Interviewer: What surface does the binder cover on this target, a cytoplasmic protein from Gammaproteobacteria?

Designer: A mostly helical face with adjoining loops, where nonpolar side chains lie among glutamates and arginines. All structures and binding outcomes here are computed, not measured.

Interviewer: The target sequence is: MTLQLSDLLPILSEHEGWQIETNEQTLVLRNEDNIEAYLAVAGEQILVEVLLFPQDQVKDVNALNDEILRTHMMFPLSTIGLNTIDGHSYYIAFGSLSSQSNAQSVVIEVATLFRNVEAFIELYQEHLAETV

The starting 92-residue minibinder is: NFFLSGDELEDFIQEELIERFKERFEIFSDIFVYELTPNKRKRMLRWLLRAAGNQIELLLEFLEELEEYAEEHPDVQEVVREFIAKARERLQ

Predicted starting complex, target first:
């Protein structure tokens, strides 16, 4: 079975802590901590992602990138990459699944991503110019 | 009837996260010991406790597995046992 957004919406809506909006070809999920995840189905791939922070806030990009590559694998399912949005680079946490995945696997991916985002921000915040 | 919901879904998520973290530790324990600072291991503990939610017994079982690992690996024993001690303190 190949999952589409219409298959995922009712399943993801069962989670009481997530508010979900449909935005053309994406689902926008917001958890109780106001973290937003963007989920899209692109053919055979399901991608869910959360924007972490812009690269221009990073004091030493090479040091941060090296640390991310060495450490992000301790956290299950999610990974970290760079994406360009309106000409600016952002670190994003994301998970990618086959669209033939079990629907519960998608729920687990989203839940794990939300938890990992908290950890990634805390783990790497010392690299940001305006850390608190 | 085809979907988990409510407390049933939350329990499933918590159990899966614990299991997946155990798998990560088994594969990537060198990252845990050699790439993370003490402060970052403390933040990972906080993540683990939040991810586990109310699955305290499963988390305690994992901590016992970590103790066995530490006994078998003297070179990392101190770091692992410190993590276990902090985890047990937080679970009281």
């Amino acid at each position: 079975m190949t999952l589409q957004l219409s298959d995922l919406l009712p399943i993801l809506s069962e989670h009481e802590g997530w508010q979900i909006e449909t935005n053309e070809q994406t689902l926008v999920l917001r958890n109780e901590d106001n973290i937003e995840a963007y989920l899209a189905v692109a053919g055979e791939q399901i991608l869910v992602e959360v924007l972490l922070f812009p690269q221009d806030q990073v004091k030493d990009v090479n040091a941060l990138n090296d640390e991310i590559l060495r450490t992000h694998m301790m956290f299950p399912l999610s990974t970290i990459g760079l994406n360009t949005i309106d000409g600016h680079s952002y670190y994003i946490a994301f998970g990618s699944l086959s669209s033939q995945s079990n629907a519960q696997s998608v729920v687990i991916e989203v839940a794990t991503l939300f938890r990992n985002v908290e950890a990634f921000i805390e783990l790497y915040q010392e690299h940001l110019a305006e850390t608190v | 009837n085809f979907f988990l919901s409510g407390d049933e879904l939350e329990d499933f998520i918590q159990e899966e996260l614990i299991e997946r973290f155990k798998e990560r530790f088994e594969i990537f324990s060198d990252i845990f010991v050699y790439e993370l600072t003490p402060n970052k291991r403390k933040r990972m503990l906080r993540w683990l406790l939040r991810a586990a939610g109310n699955q305290i017994e499963l988390l305690l079982e994992f901590l016992e597995e970590l103790e066995e690992y530490a006994e078998e690996h003297p070179d990392v024993q101190e770091v692992v046992r410190e993590f276990i001690a902090k985890a047990r303190e937080r679970l009281q």

Each step builds on the running best. What does R24M+R43P do?

Designer: The modelled interaction gets much weaker. Binder Arg24 lay against target Met73 and Met74, and Arg43 against target Glu122; now no reliable pose emerges. Proline may disrupt the binder's second helix.

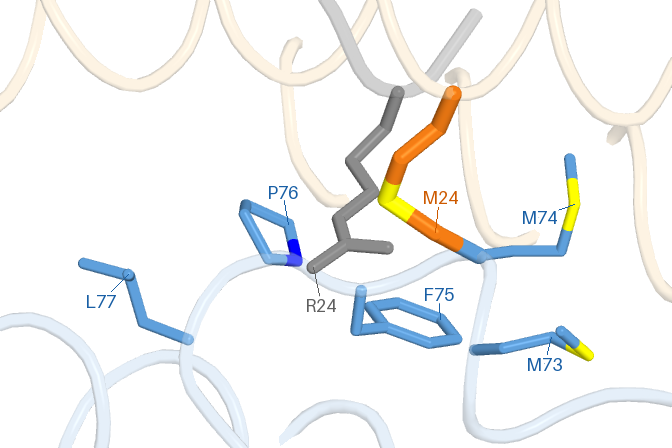
R24M near target Met73 and Met74, with the old side chain gray, the new orange and target residues blue. The close-ups each come from a single predicted structure, whose polar contacts are dashed; the text counts only contacts that most of the models share.

Interviewer: And E10Q+W47E?

Designer: Binding is far less likely, by the model. Binder Glu10 hydrogen-bonded to target His15, while Trp47 covered target Phe75, Pro76, Arg115 and Ala119. The variant cannot be placed confidently; glutamate probably suits that largely nonpolar patch poorly.

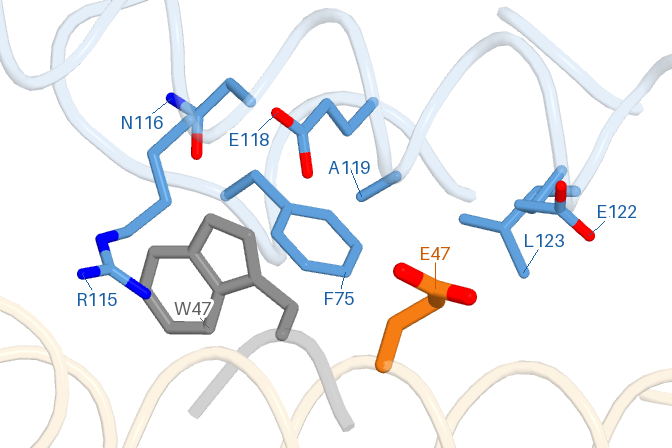
W47E beside target Phe75, Arg115 and Ala119.

Interviewer: What about E10L+R50G?

Designer: Predicted binding is essentially unchanged, so the starting design stays. Leu10 loses the hydrogen bond to target His15. Gly50 trades a salt bridge with target Glu118 for a backbone hydrogen bond to target Arg115. Neither original contact seems essential.

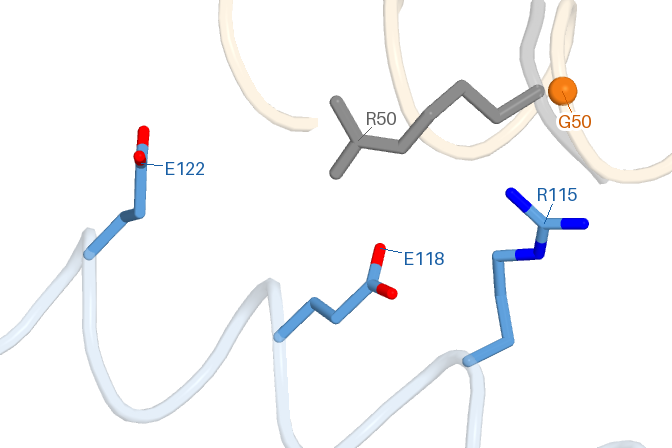
R50G with target Arg115, Glu118 and Glu122.

Interviewer: How does R24L+E35F fare?

Designer: It is computed to be unfavorable, with no dependable pose. It replaces the arginine beside target Met73 and Met74 and the glutamate salt-bridged to target Arg70. Either loss could matter.

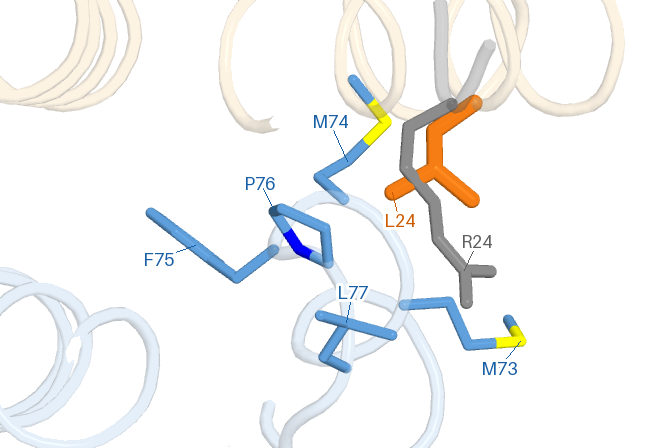
R24L near target Met73, Met74 and Pro76.

Interviewer: And F28H+A51L?

Designer: The modelled interaction weakens greatly. Binder Phe28 rested on target Met73, and Ala51 grazed target Arg115. Histidine may be too polar or leucine too bulky, but there is no trustworthy pose to consult.

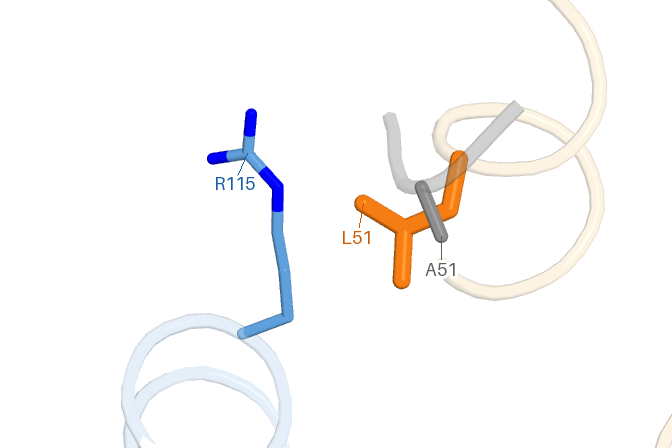
A51L laid onto the earlier design's pose, beside target Arg115.

Interviewer: What happens with S5K+W47Q?

Designer: This is much less likely to bind, by the model, and its placement is uncertain. Binder Ser5 only brushed target Glu14, so losing tryptophan's broad ring against target Phe75 and its neighbors is the likelier cause.

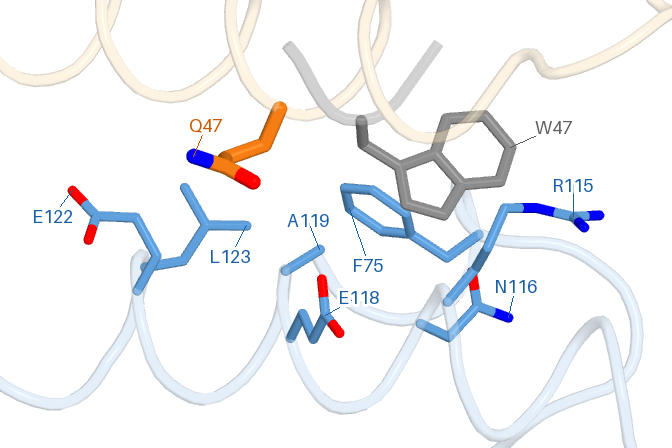
W47Q beside target Phe75, Arg115 and Ala119.

Interviewer: And G6K+L36T?

Designer: The pair is computed to be unfavorable and leaves the pose unresolved. Binder Gly6 had no steady contact, while Leu36, in the loop between helices, touched target Thr71. The smaller, polar threonine may fill that space less well.

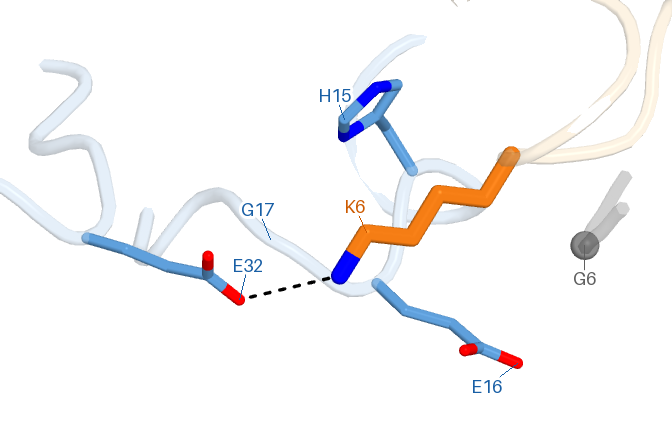
G6K near target His15 and Glu16.

Interviewer: How about L36S+W47E?

Designer: Binding becomes far less likely, by the model, again without a clear pose. The nonpolar groups facing target Thr71 and Phe75 are gone. Repeated large setbacks implicate binder Trp47, though it never changes alone.

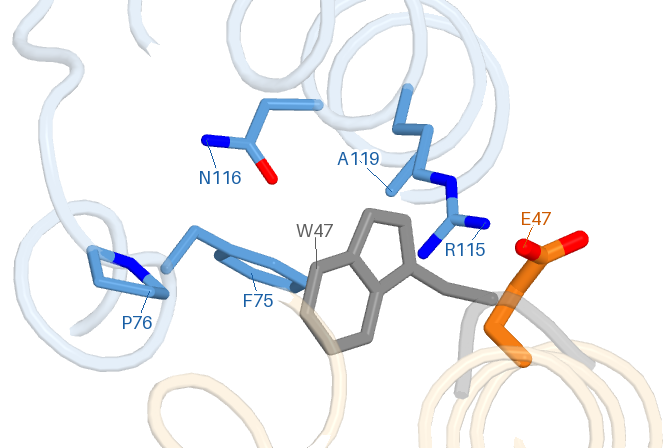
W47E with target Phe75, Pro76 and Arg115.

Interviewer: What does I31D+F32L do?

Designer: It is computed to be strongly unfavorable, so the starting design remains the running best. In the binder's first helix, Ile31 met target Thr71, Met73 and Met74, and Phe32 also met Met74. No reliable pose remains; burying aspartate's charge among methionines would plausibly be costly.

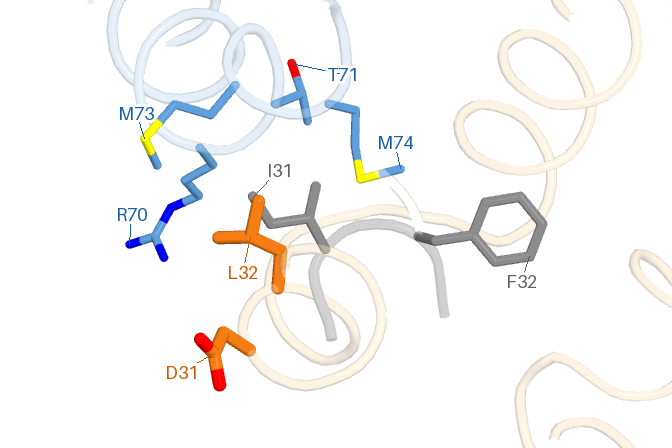
I31D+F32L laid onto the earlier design's pose, near target Thr71, Met73 and Met74.

Interviewer: And L9M+F21M?

Designer: The modelled interaction gets much stronger, making this the running best. Met9 keeps target His15 and exchanges Val107 for Glu14, while position 21 shifts from target Met74 to Pro76. Binder Lys40 gains a hydrogen bond to target Leu123's backbone, and Leu17 leaves target Thr112. Flexible methionines may seat the first helix better, though neither earns separate credit.

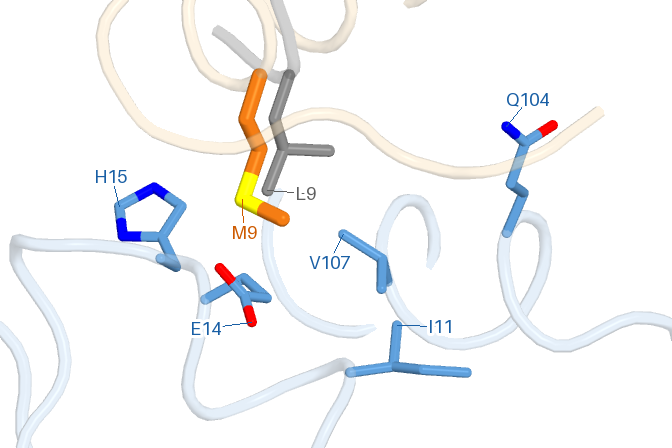
L9M among target Glu14, His15 and Val107.

Interviewer: What about N1S+R43I?

Designer: This is more likely to bind, by the model, and both changes carry forward. Asn1 skimmed target Gln104; Ser1 hydrogen-bonds to target Glu14, as does binder Phe2's backbone. Ile43 gives up arginine's hydrogen bond to target Glu122's backbone but nestles against Ala119, Glu122 and Leu123, suggesting that patch suits a nonpolar group. Binder Leu17 also reaches target Arg115.

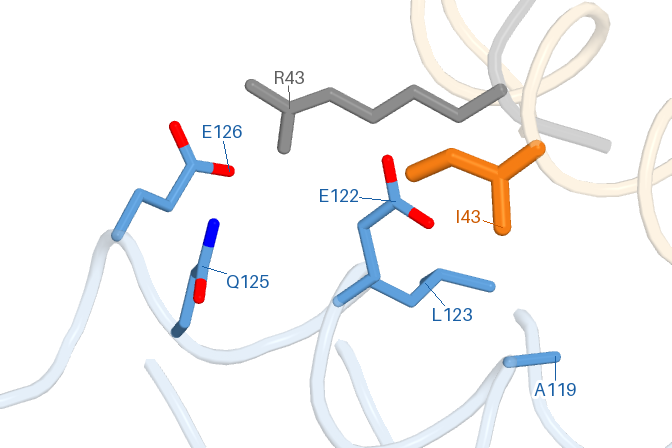
R43I beside target Ala119, Glu122 and Leu123.

Interviewer: How does E16Q+K40N compare?

Designer: The modelled interaction gets weaker. Binder position 16 still touches target Ile108. Asn40 keeps target Leu123 but loses lysine's salt bridges to Glu67 and Glu126, the probable cost of a short, neutral side chain.

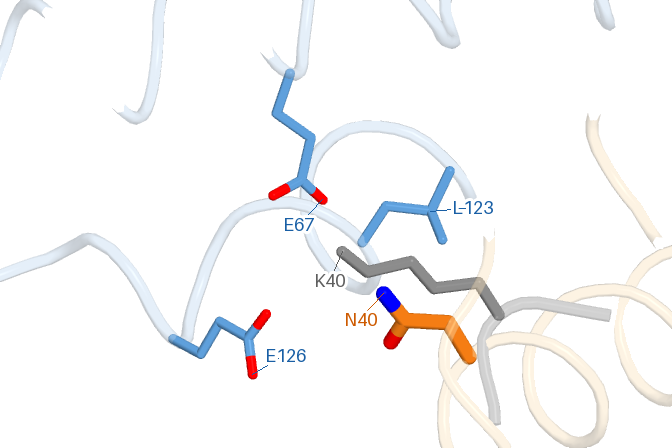
K40N with target Glu67, Leu123 and Glu126.

Interviewer: And K40R+I43K?

Designer: That step is computed to be highly unfavorable. Arg40 preserves both salt bridges. Lys43 loses target Ala119 while hydrogen-bonding to Glu122's backbone. Restoring charge at that patch may hurt, but the contacts hardly explain so large a drop.

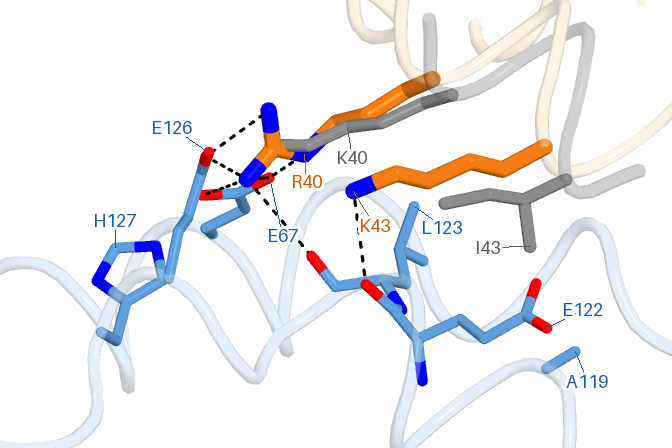
K40R+I43K near target Glu67, Ala119, Glu122 and Glu126.

Interviewer: What comes of E10H+F32W?

Designer: A much weaker modelled interaction. His10 loses the hydrogen bond to target His15, and Trp32 only grazes target Met74, which phenylalanine lay against. Since losing that bond was tolerated earlier, tryptophan's bulk is the likelier problem.

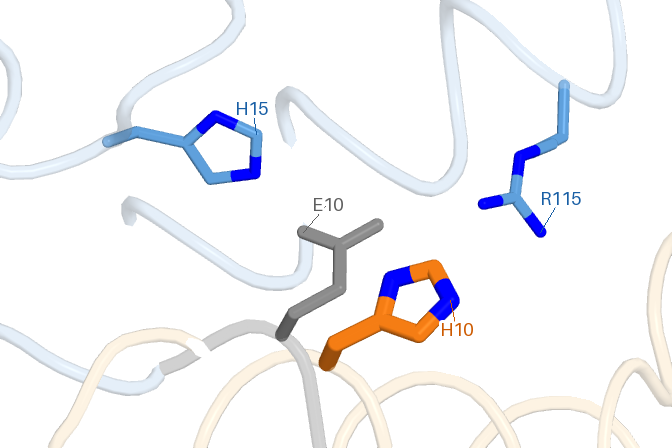
E10H with target His15 and Arg115.

Interviewer: And F2L+M21F?

Designer: It is less likely to bind, by the model. Leu2 keeps phenylalanine's contacts with target Ile11 and Glu14 and adds Ala103. In the running best, Met21 lightly touches target Met74, Phe75 and Pro76; Phe21 settles on Met74, and binder Arg24 shifts from target Pro76 to Met73. The rigid ring may seat this helix less well.

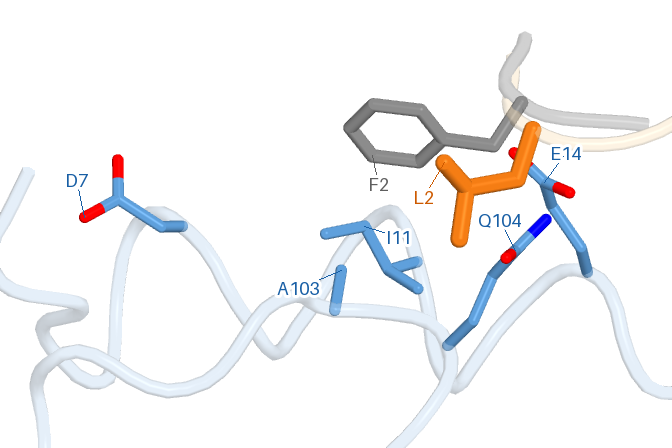
F2L near target Ile11, Glu14 and Ala103.

Interviewer: What about S1M+F2R?

Designer: The modelled interaction weakens. Both binder positions lose their hydrogen bonds to target Glu14, and Arg2 leaves target Ile11, merely brushing Gln104. Methionine lacks serine's hydroxyl, and arginine probably suits the nonpolar spot poorly.

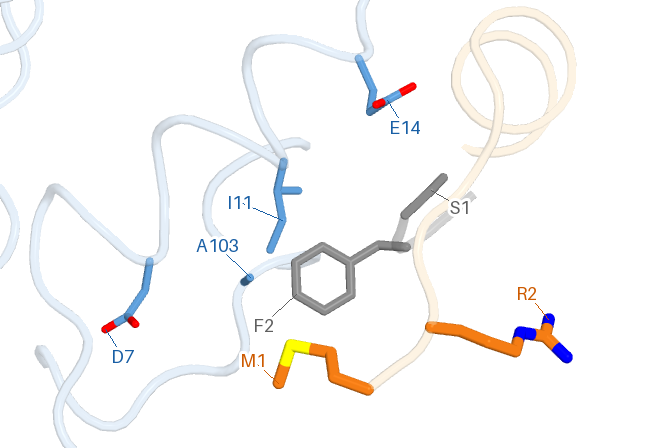
S1M+F2R near target Ile11 and Glu14.

Interviewer: And F2L+G6P?

Designer: It is computed to be favorable and becomes the running best. Leu2 retains target Ile11 and Glu14, adding Ala103 and Gln104. Pro6 rests against target Glu16, which glycine scarcely reached, and binder Trp47 gains target Asn116. Proline may steady the start of the first helix. F2L also appeared in a losing pair, so its own contribution is unclear.

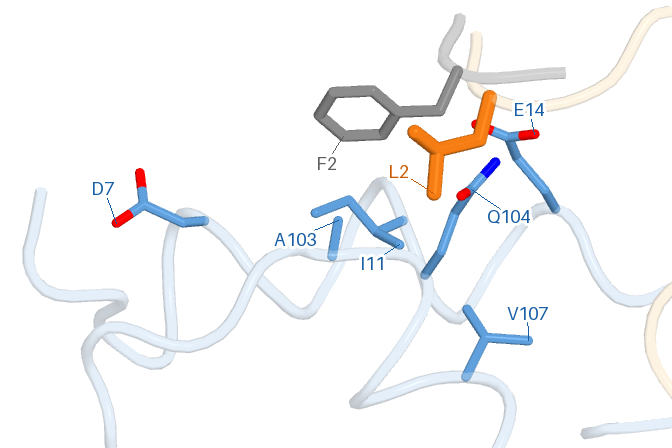
F2L among target Ile11, Glu14, Ala103 and Gln104.

Interviewer: Which design is best overall?

Designer: The one carrying N1S+F2L+G6P+L9M+F21M+R43I, which is far more likely to bind than the start, by the model.

Its sequence is: SLFLSPDEMEDFIQEELIERMKERFEIFSDIFVYELTPNKRKIMLRWLLRAAGNQIELLLEFLEELEEYAEEHPDVQEVVREFIAKARERLQ

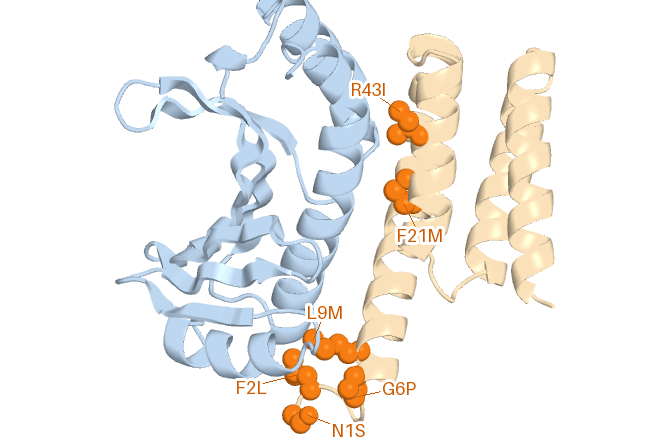
The final complex, with the target pale blue, the binder pale orange and side chains that differ from the start as orange spheres.

Interviewer: So what does this target want from a binder?

Designer: The predictions favor a nonpolar face with polar anchors, though paired changes leave individual credit uncertain. Binder Trp47 offers a broad ring to target Phe75, Arg115 and Ala119, with nonpolar Ile43 alongside. Binder Phe28, Ile31 and Leu36 cover the region around target Met74, and flexible methionines suit positions 9 and 21.

At the edges, they favor a positive charge at binder position 40 for target Glu67 and Glu126, a small hydrogen-bonding residue at 1 for target Glu14, a nonpolar one at 2 for target Ile11, and proline at 6. They argue against polar replacements for binder Trp47 or Leu36, charge at 2, 31 or 43, extra bulk at 32, nonpolar replacements for Arg24, and proline within the second helix.